The starting design is a 72-residue minibinder with three helices, and its target is translation initiation factor IF-3 from Mycoplasmoides. Nothing here is measured in a lab: structures and outcomes alike are computed predictions.

Target: MIQLAQNAKHPSKKEQKPLVNEQIAFNQFTLIDENSTNLGIVKMENALKLAQEKQLDLVLIAPNPTKPIVKLLDFGRYTYDLKRKKRQAKKNQTIIQTKEVVVKPTIAKHDLEFRAKQSKNWIEKGHHVKFIVRAFGRVSTRIELIEKVFDDFYQLVKDVVEIQKPLTASSKTMYAALLVPLKR

Starting design: SFNELQMALSALYEELEEELSELTIEELEEKIFERIEELMEEYGDDEDYADWIIFIYDVMRDYFKKEKEKLQ

Predicted complex (target, then binder):
Amino acid sequence: MIQLAQNAKHPSKKEQKPLVNEQIAFNQFTLIDENSTNLGIVKMENALKLAQEKQLDLVLIAPNPTKPIVKLLDFGRYTYDLKRKKRQAKKNQTIIQTKEVVVKPTIAKHDLEFRAKQSKNWIEKGHHVKFIVRAFGRVSTRIELIEKVFDDFYQLVKDVVEIQKPLTASSKTMYAALLVPLKR
Amino acid sequence: SFNELQMALSALYEELEEELSELTIEELEEKIFERIEELMEEYGDDEDYADWIIFIYDVMRDYFKKEKEKLQ
């Protein structure tokens, strides 16, 4: 008797694949055609017929029980294109984020240096840095302090960034600049 | 897990559907991009998850762009 059926049959790789065609456990769903056009809610039987007529597959892309979404596409072509995109993505494609650095004009030198090091790490990964100076109370009237803290920060990172948007007021109490990776 | 990623992506679809009339195309694209980068940071160490996230990003962008065009 097989007793120990410890679920090695539950390999992550098989569960990690998209569900296609008859593997999709919904009787109806929102169907997106091969041109990304929303065909509305269709029954599985009609979707399979349409897929066969177009020589395409159904791929489950959103398994939400209240609004399942399925897309028509050539699954063989998808796996081929994915393999090709993997080679390109491994070459250096990153999704770019804008990271915020928020400081007061009175920030201590060692804290500013820490922020600069943090920003260099983000820039090296291809991210952008939004440098924000928040000034409250009587400091908000002293633009020279606001400009100096940005100048000090920029000097710490100038070897790896360029200024895309100069330091400008975004409100009474906030100034912001946008820094991006230096092109090389 | 893959199921957790799929549920997160499904939730993003629902969120964007609800906000479609309120957001500009630029705001939609920005929101999709931000959420996709969050998922890439959380799940992207696994190459198969990263591939799926990239695929879904392309599908979402095209889908919501077309849906927005229908409105205006």

The binder meets the target with helices 1 and 3. Along helix 1, F2 rests on target Q16, while Q6, M7, S10 and E14 line the target stretch from A62 to N64, and Y13 lies against target I61 and I69. On helix 3, W52, F55, I56 and V59 cover a largely nonpolar surface formed by target P18, I61, K71, L73 and Y78. Acidic residues on that helix pair with target K85, K86 and K90, and at its far end Y63 and K66 reach the target loop from N35 to N38.

The first variant is I54E+Y63A, and its predicted binding is much stronger than that of the starting design. Binder I54 has no consistent partner, whereas E54 forms a salt bridge, a pairing of opposite charges, with target K85. Binder A63 still touches target I32 but gives up the tyrosine's packing and hydrogen bond with target N38. The binder also shifts, so that its D51 pairs with target K85 and its S10 leaves target N64. Better charge pairing and a less bulky side chain could both help, but their effects cannot be separated. This variant becomes the running best.

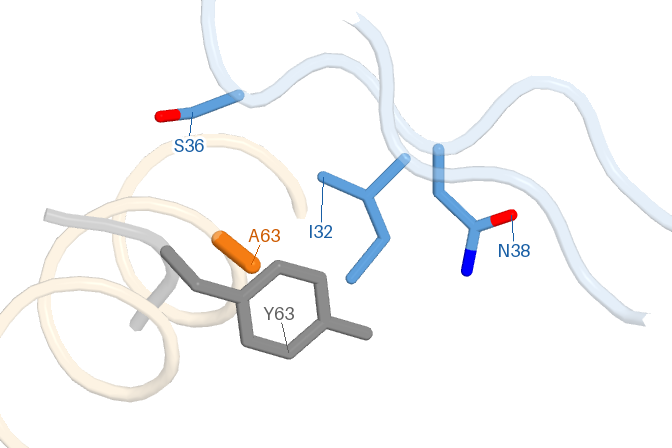
Y63A is shown beside target I32, S36 and N38, with the old side chain in gray, the new one in orange and target residues in blue. These views use one predicted model apiece and draw its polar contacts as dashes; a bond that most other predictions lack is treated as absent in the text.

Adding N3Y+D62N is predicted to be beneficial. Binder N3 only grazes target Q16, while Y3 settles against target P63. At binder position 62, aspartate and asparagine alike just brush target S36. Aromatic rings often sit well against proline, which makes Y3 a plausible contributor, although removing a negative charge may matter too. Both mutations are carried forward.

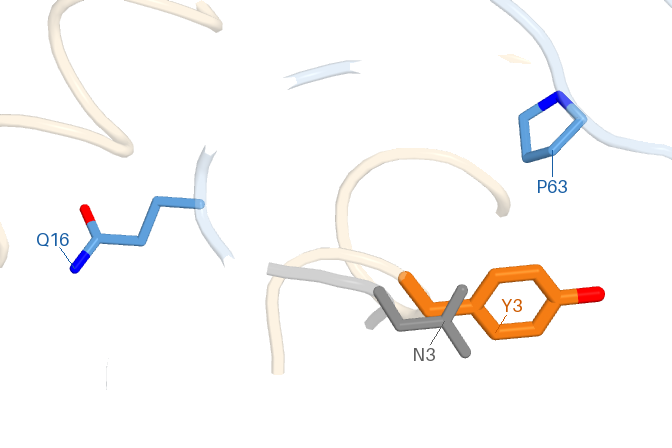
N3Y is shown with target Q16 and P63.

With D48E+Y49F, predicted binding is weaker than for the running best. Binder D48 forms a salt bridge with target K86, but the longer E48 hardly meets that lysine. Binder Y49 rests on target Q16, a contact that fades with F49, which lacks the hydroxyl. Either loss could explain the result, since even conservative mutations alter reach and polarity. Neither is kept.

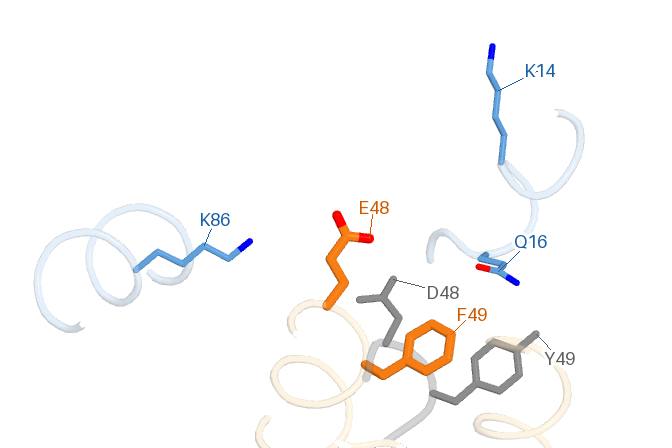
D48E and Y49F are shown with target K14, Q16 and K86.

E17Y+K66T is predicted to be strongly deleterious. Binder E17 pairs with target K67, whereas the uncharged Y17 only skims target N38. Binder K66 donates a hydrogen bond to the backbone of target N35, and the shorter T66 lies against target S36 and T37 without making that bond. The likely cost is the loss of one or both polar interactions, and the running best stands.

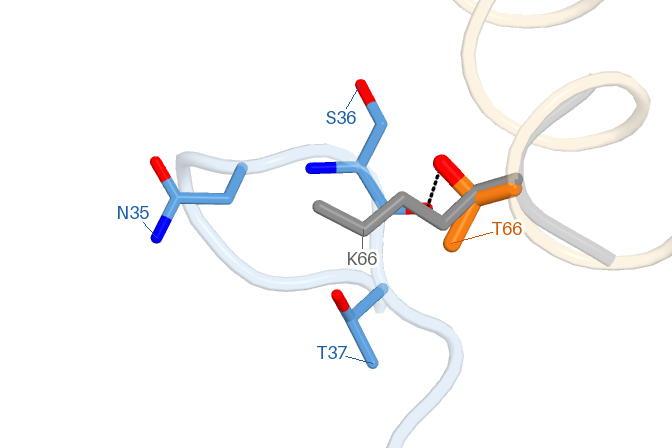
K66T is shown with target N35, S36 and T37, with the old binder laid onto the new pose.

For Y13M+K66R, predicted binding is much weaker. Binder Y13 touches target I32 and I69 in the running best, while M13 touches target I61 and I69. Binder R66 preserves both the bond to the target N35 backbone and the contact with target S36. A flexible methionine may replace a broad, rigid ring poorly, but the contacts do not clearly explain so large a drop. The variant is set aside.

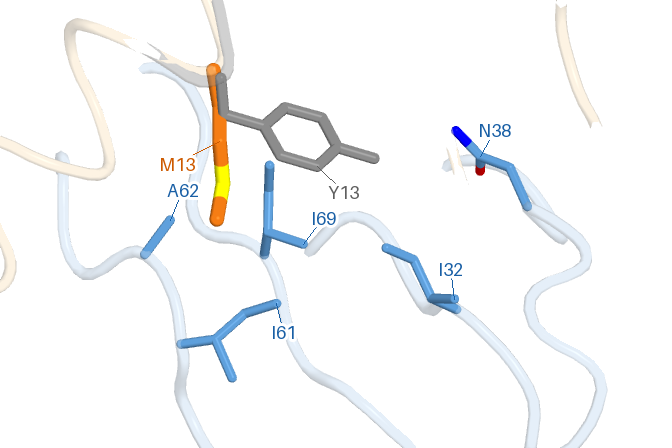
Y13M is shown among target I32, N38, I61, A62 and I69.

The variant F55I+A63G gives much weaker predicted binding and is not kept. In the running best, binder F55 lies against target L73 and Y78, and binder A63 against target I32. The variant cannot be placed reliably on the target, so its contacts are unknown. Isoleucine lacks the flat face of phenylalanine, while glycine removes the contacting methyl group and tends to destabilize helices, so either could be responsible.

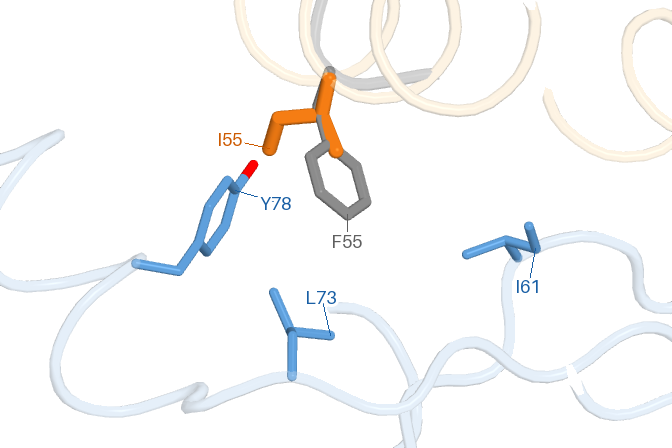
F55I is shown with target I61, L73 and Y78, with the variant laid onto the earlier design's pose.

Y3M+V59A is predicted to be highly deleterious. It replaces the binder ring that rests on target P63 and shortens the valine that leans on target K71. No dependable arrangement of the complex emerges. A lysine's long hydrocarbon stem offers a nonpolar surface that alanine may be too small to reach, though the change at binder position 3 could also contribute. The running best is unchanged.

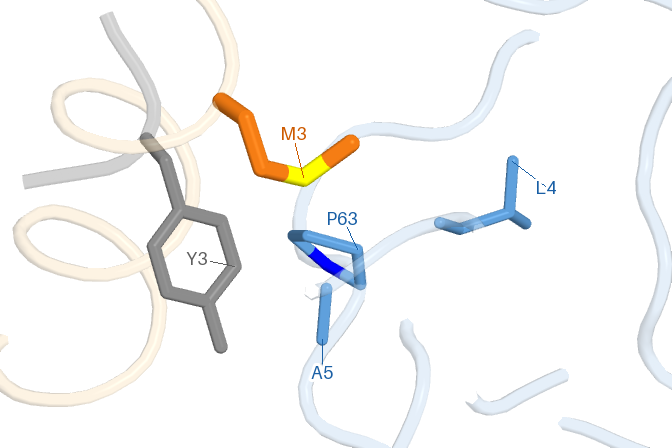
Y3M is shown with target L4, A5 and P63.

After E14D+E67R, predicted binding is far weaker. Binder D14 keeps the hydrogen bond that E14 makes to target N64, and binder R67 presses on target N38, which E67 scarcely reaches. The binder moves, gaining hydrogen bonds from its Q6 to the target L60 backbone and from its Y13 to target N38. These contacts do not explain the outcome, a reminder that added contacts need not mean a better design. Both mutations are dropped.

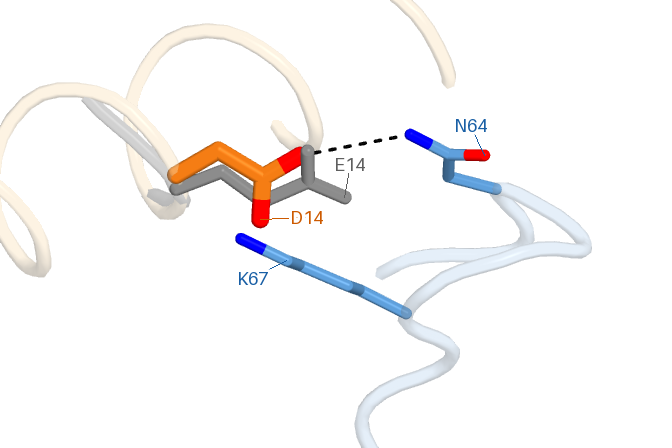
E14D is shown with target N64 and K67, with the old binder laid onto the new pose.

With F33M+I56Q, predicted binding is stronger. Binder position 33, on helix 2, has no lasting target contact before or after. At position 56, the isoleucine's packing against target I61 gives way to a hydrogen bond from glutamine to that residue's backbone. Binder Q6 and S10 also gain bonds to the backbones of target L60 and N64, respectively, while binder Y3 leaves target P63 and binder Y13 leaves target I32. A nonpolar target residue still has polar backbone groups, and glutamine may suit this spot by satisfying one, although an indirect effect of M33 remains possible. This variant becomes the running best.

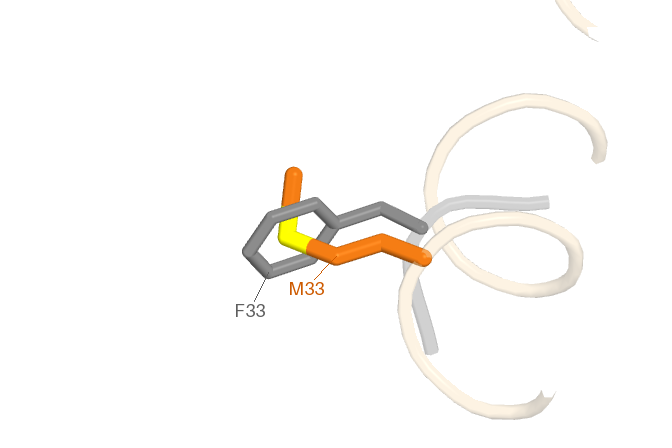
F33M is shown with no target residue close enough to be drawn.

F2P+L9F is predicted to be strongly deleterious. In the running best, binder F2 nestles along the target loop from E15 to P18, and binder L9 lightly touches target I61. The variant has no trustworthy placement. Proline probably cannot cover the loop as the aromatic ring does, and a larger residue at position 9 might crowd its neighbors. Neither mutation is retained.

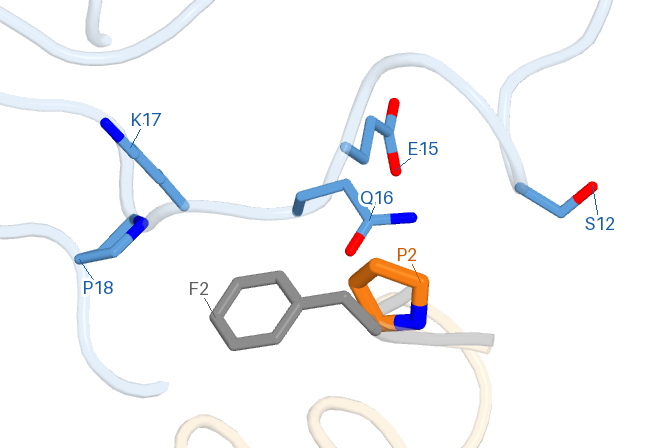
F2P is shown with target S12 and E15 to P18, with the variant laid onto the earlier design's pose.

F2L+Y13I makes predicted binding much weaker, so the running best stays. The mutations replace binder F2, on the target loop from E15 to P18, and binder Y13, which now lies against target I61, A62 and I69. Where the variant sits is uncertain. Both new side chains are hydrophobic, which suggests that at least one site depends on size or ring shape as well.

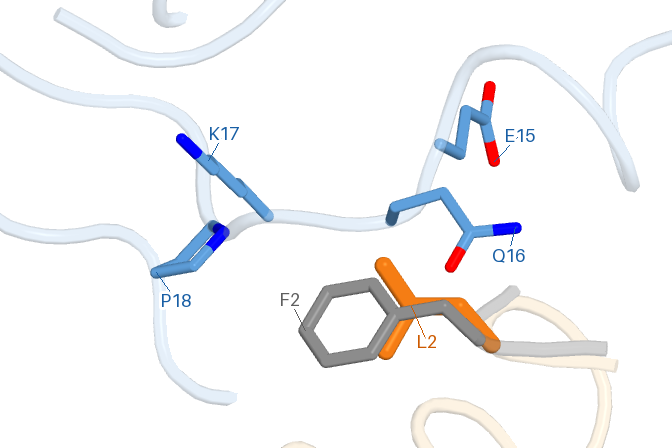
F2L is shown with target E15, Q16, K17 and P18, with the variant laid onto the earlier design's pose.

Predicted binding for F2E+F55M is far weaker. The binder loses the ring along target E15 to P18 and the ring against target L73 and Y78, and no reliable complex is predicted. Glutamate could be unfavorable near the like charge of target E15, and methionine may fill the nonpolar site less well. The variant is discarded.

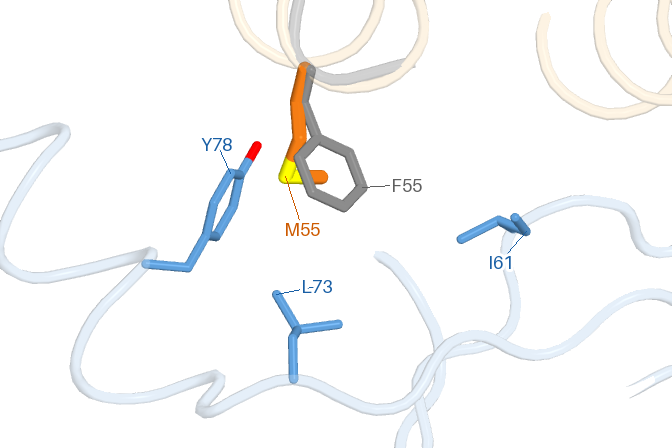
F55M is shown with target I61, L73 and Y78, with the variant laid onto the earlier design's pose.

The pair S10L+A63Y is predicted to be highly deleterious and is not carried forward. Binder S10 hydrogen-bonds to the target N64 backbone, which a leucine side chain cannot do, and binder A63 sits against target I32. The variant's position is too uncertain to assign new contacts. Tyrosine is accommodated at position 63 in the starting design, so any difficulty it causes here presumably depends on the shifted pose or the other mutations.

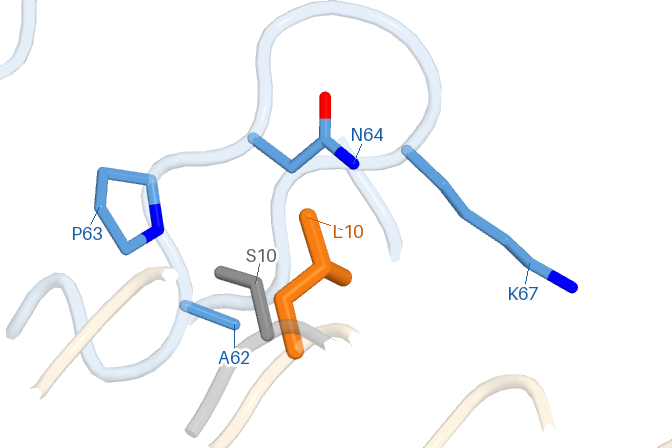
S10L is shown with target A62, P63, N64 and K67, with the variant laid onto the earlier design's pose.

With L9M+F55L, predicted binding is much weaker. Binder M9 grazes target I61 as L9 does, and binder L55 still meets target L73 and Y78. The binder shifts, however, losing hydrogen bonds from its Q6 to the target L60 backbone and from its K66 to target T37, while its W52 trades target Y78 for target V59. One reading is that the smaller leucine keeps its partners only by drawing the binder out of position, though M9 may share the blame. The running best holds.

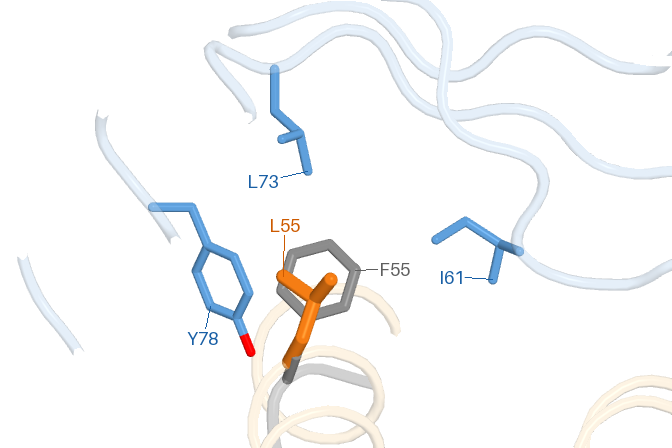
F55L is shown with target I61, L73 and Y78.

S1R+F55M is predicted to be strongly deleterious. Binder S1 has no regular target contact, whereas binder F55 sits against target L73 and Y78, and the variant cannot be positioned with confidence. Suspicion falls on position 55, because isoleucine, leucine and methionine there all accompany large losses, although none is tested alone. The variant is not kept.

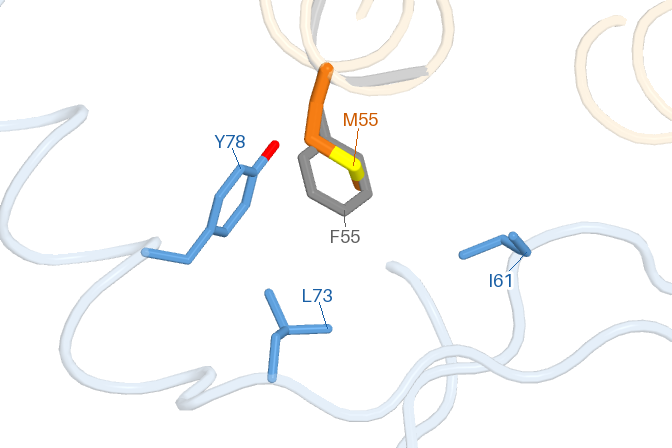
F55M appears beside target I61, L73 and Y78, with the variant laid onto the earlier design's pose.

The best design overall carries N3Y+F33M+I54E+I56Q+D62N+Y63A. Its predicted binding is much stronger than that of the starting design, and its interface is modelled with confidence.

Final design: SFYELQMALSALYEELEEELSELTIEELEEKIMERIEELMEEYGDDEDYADWIEFQYDVMRNAFKKEKEKLQ

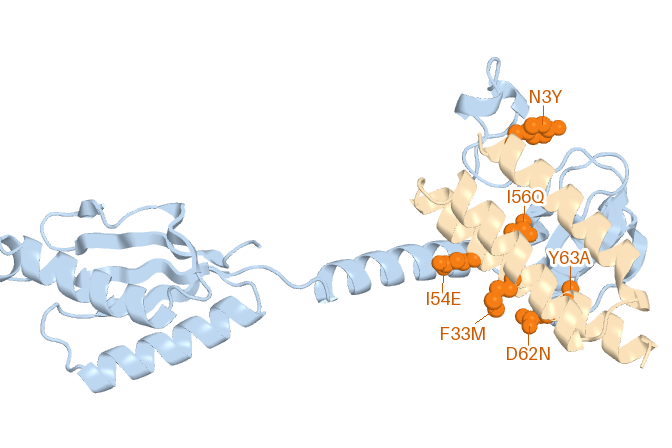
The whole final complex is shown with the target in pale blue, the binder in pale orange and the side chains that differ from the start as orange spheres.

Against this target, the predictions favor aromatic side chains surrounded by well-placed polar ones, though every variant pairs its mutations and each preference is therefore an inference. The binder's main packing comes from F2 on the target loop from E15 to P18, Y13 on target I61 and I69, W52 on target P18, I61 and Y78, and F55 on target L73 and Y78. Binder V59 and a small A63 add nonpolar contacts with target K71 and I32.

Around these, the predictions favor side chains that hydrogen-bond to the target backbone, as binder Q6, S10, Q56 and K66 do. They also favor acids of suitable length facing lysines, with binder E17, D48 and E54 meeting target K67, K86 and K85, respectively. They disfavor variants that swap the rings at binder positions 2, 13 or 55 for nonaromatic side chains, trim V59 or A63 further, or give up those salt bridges and backbone hydrogen bonds.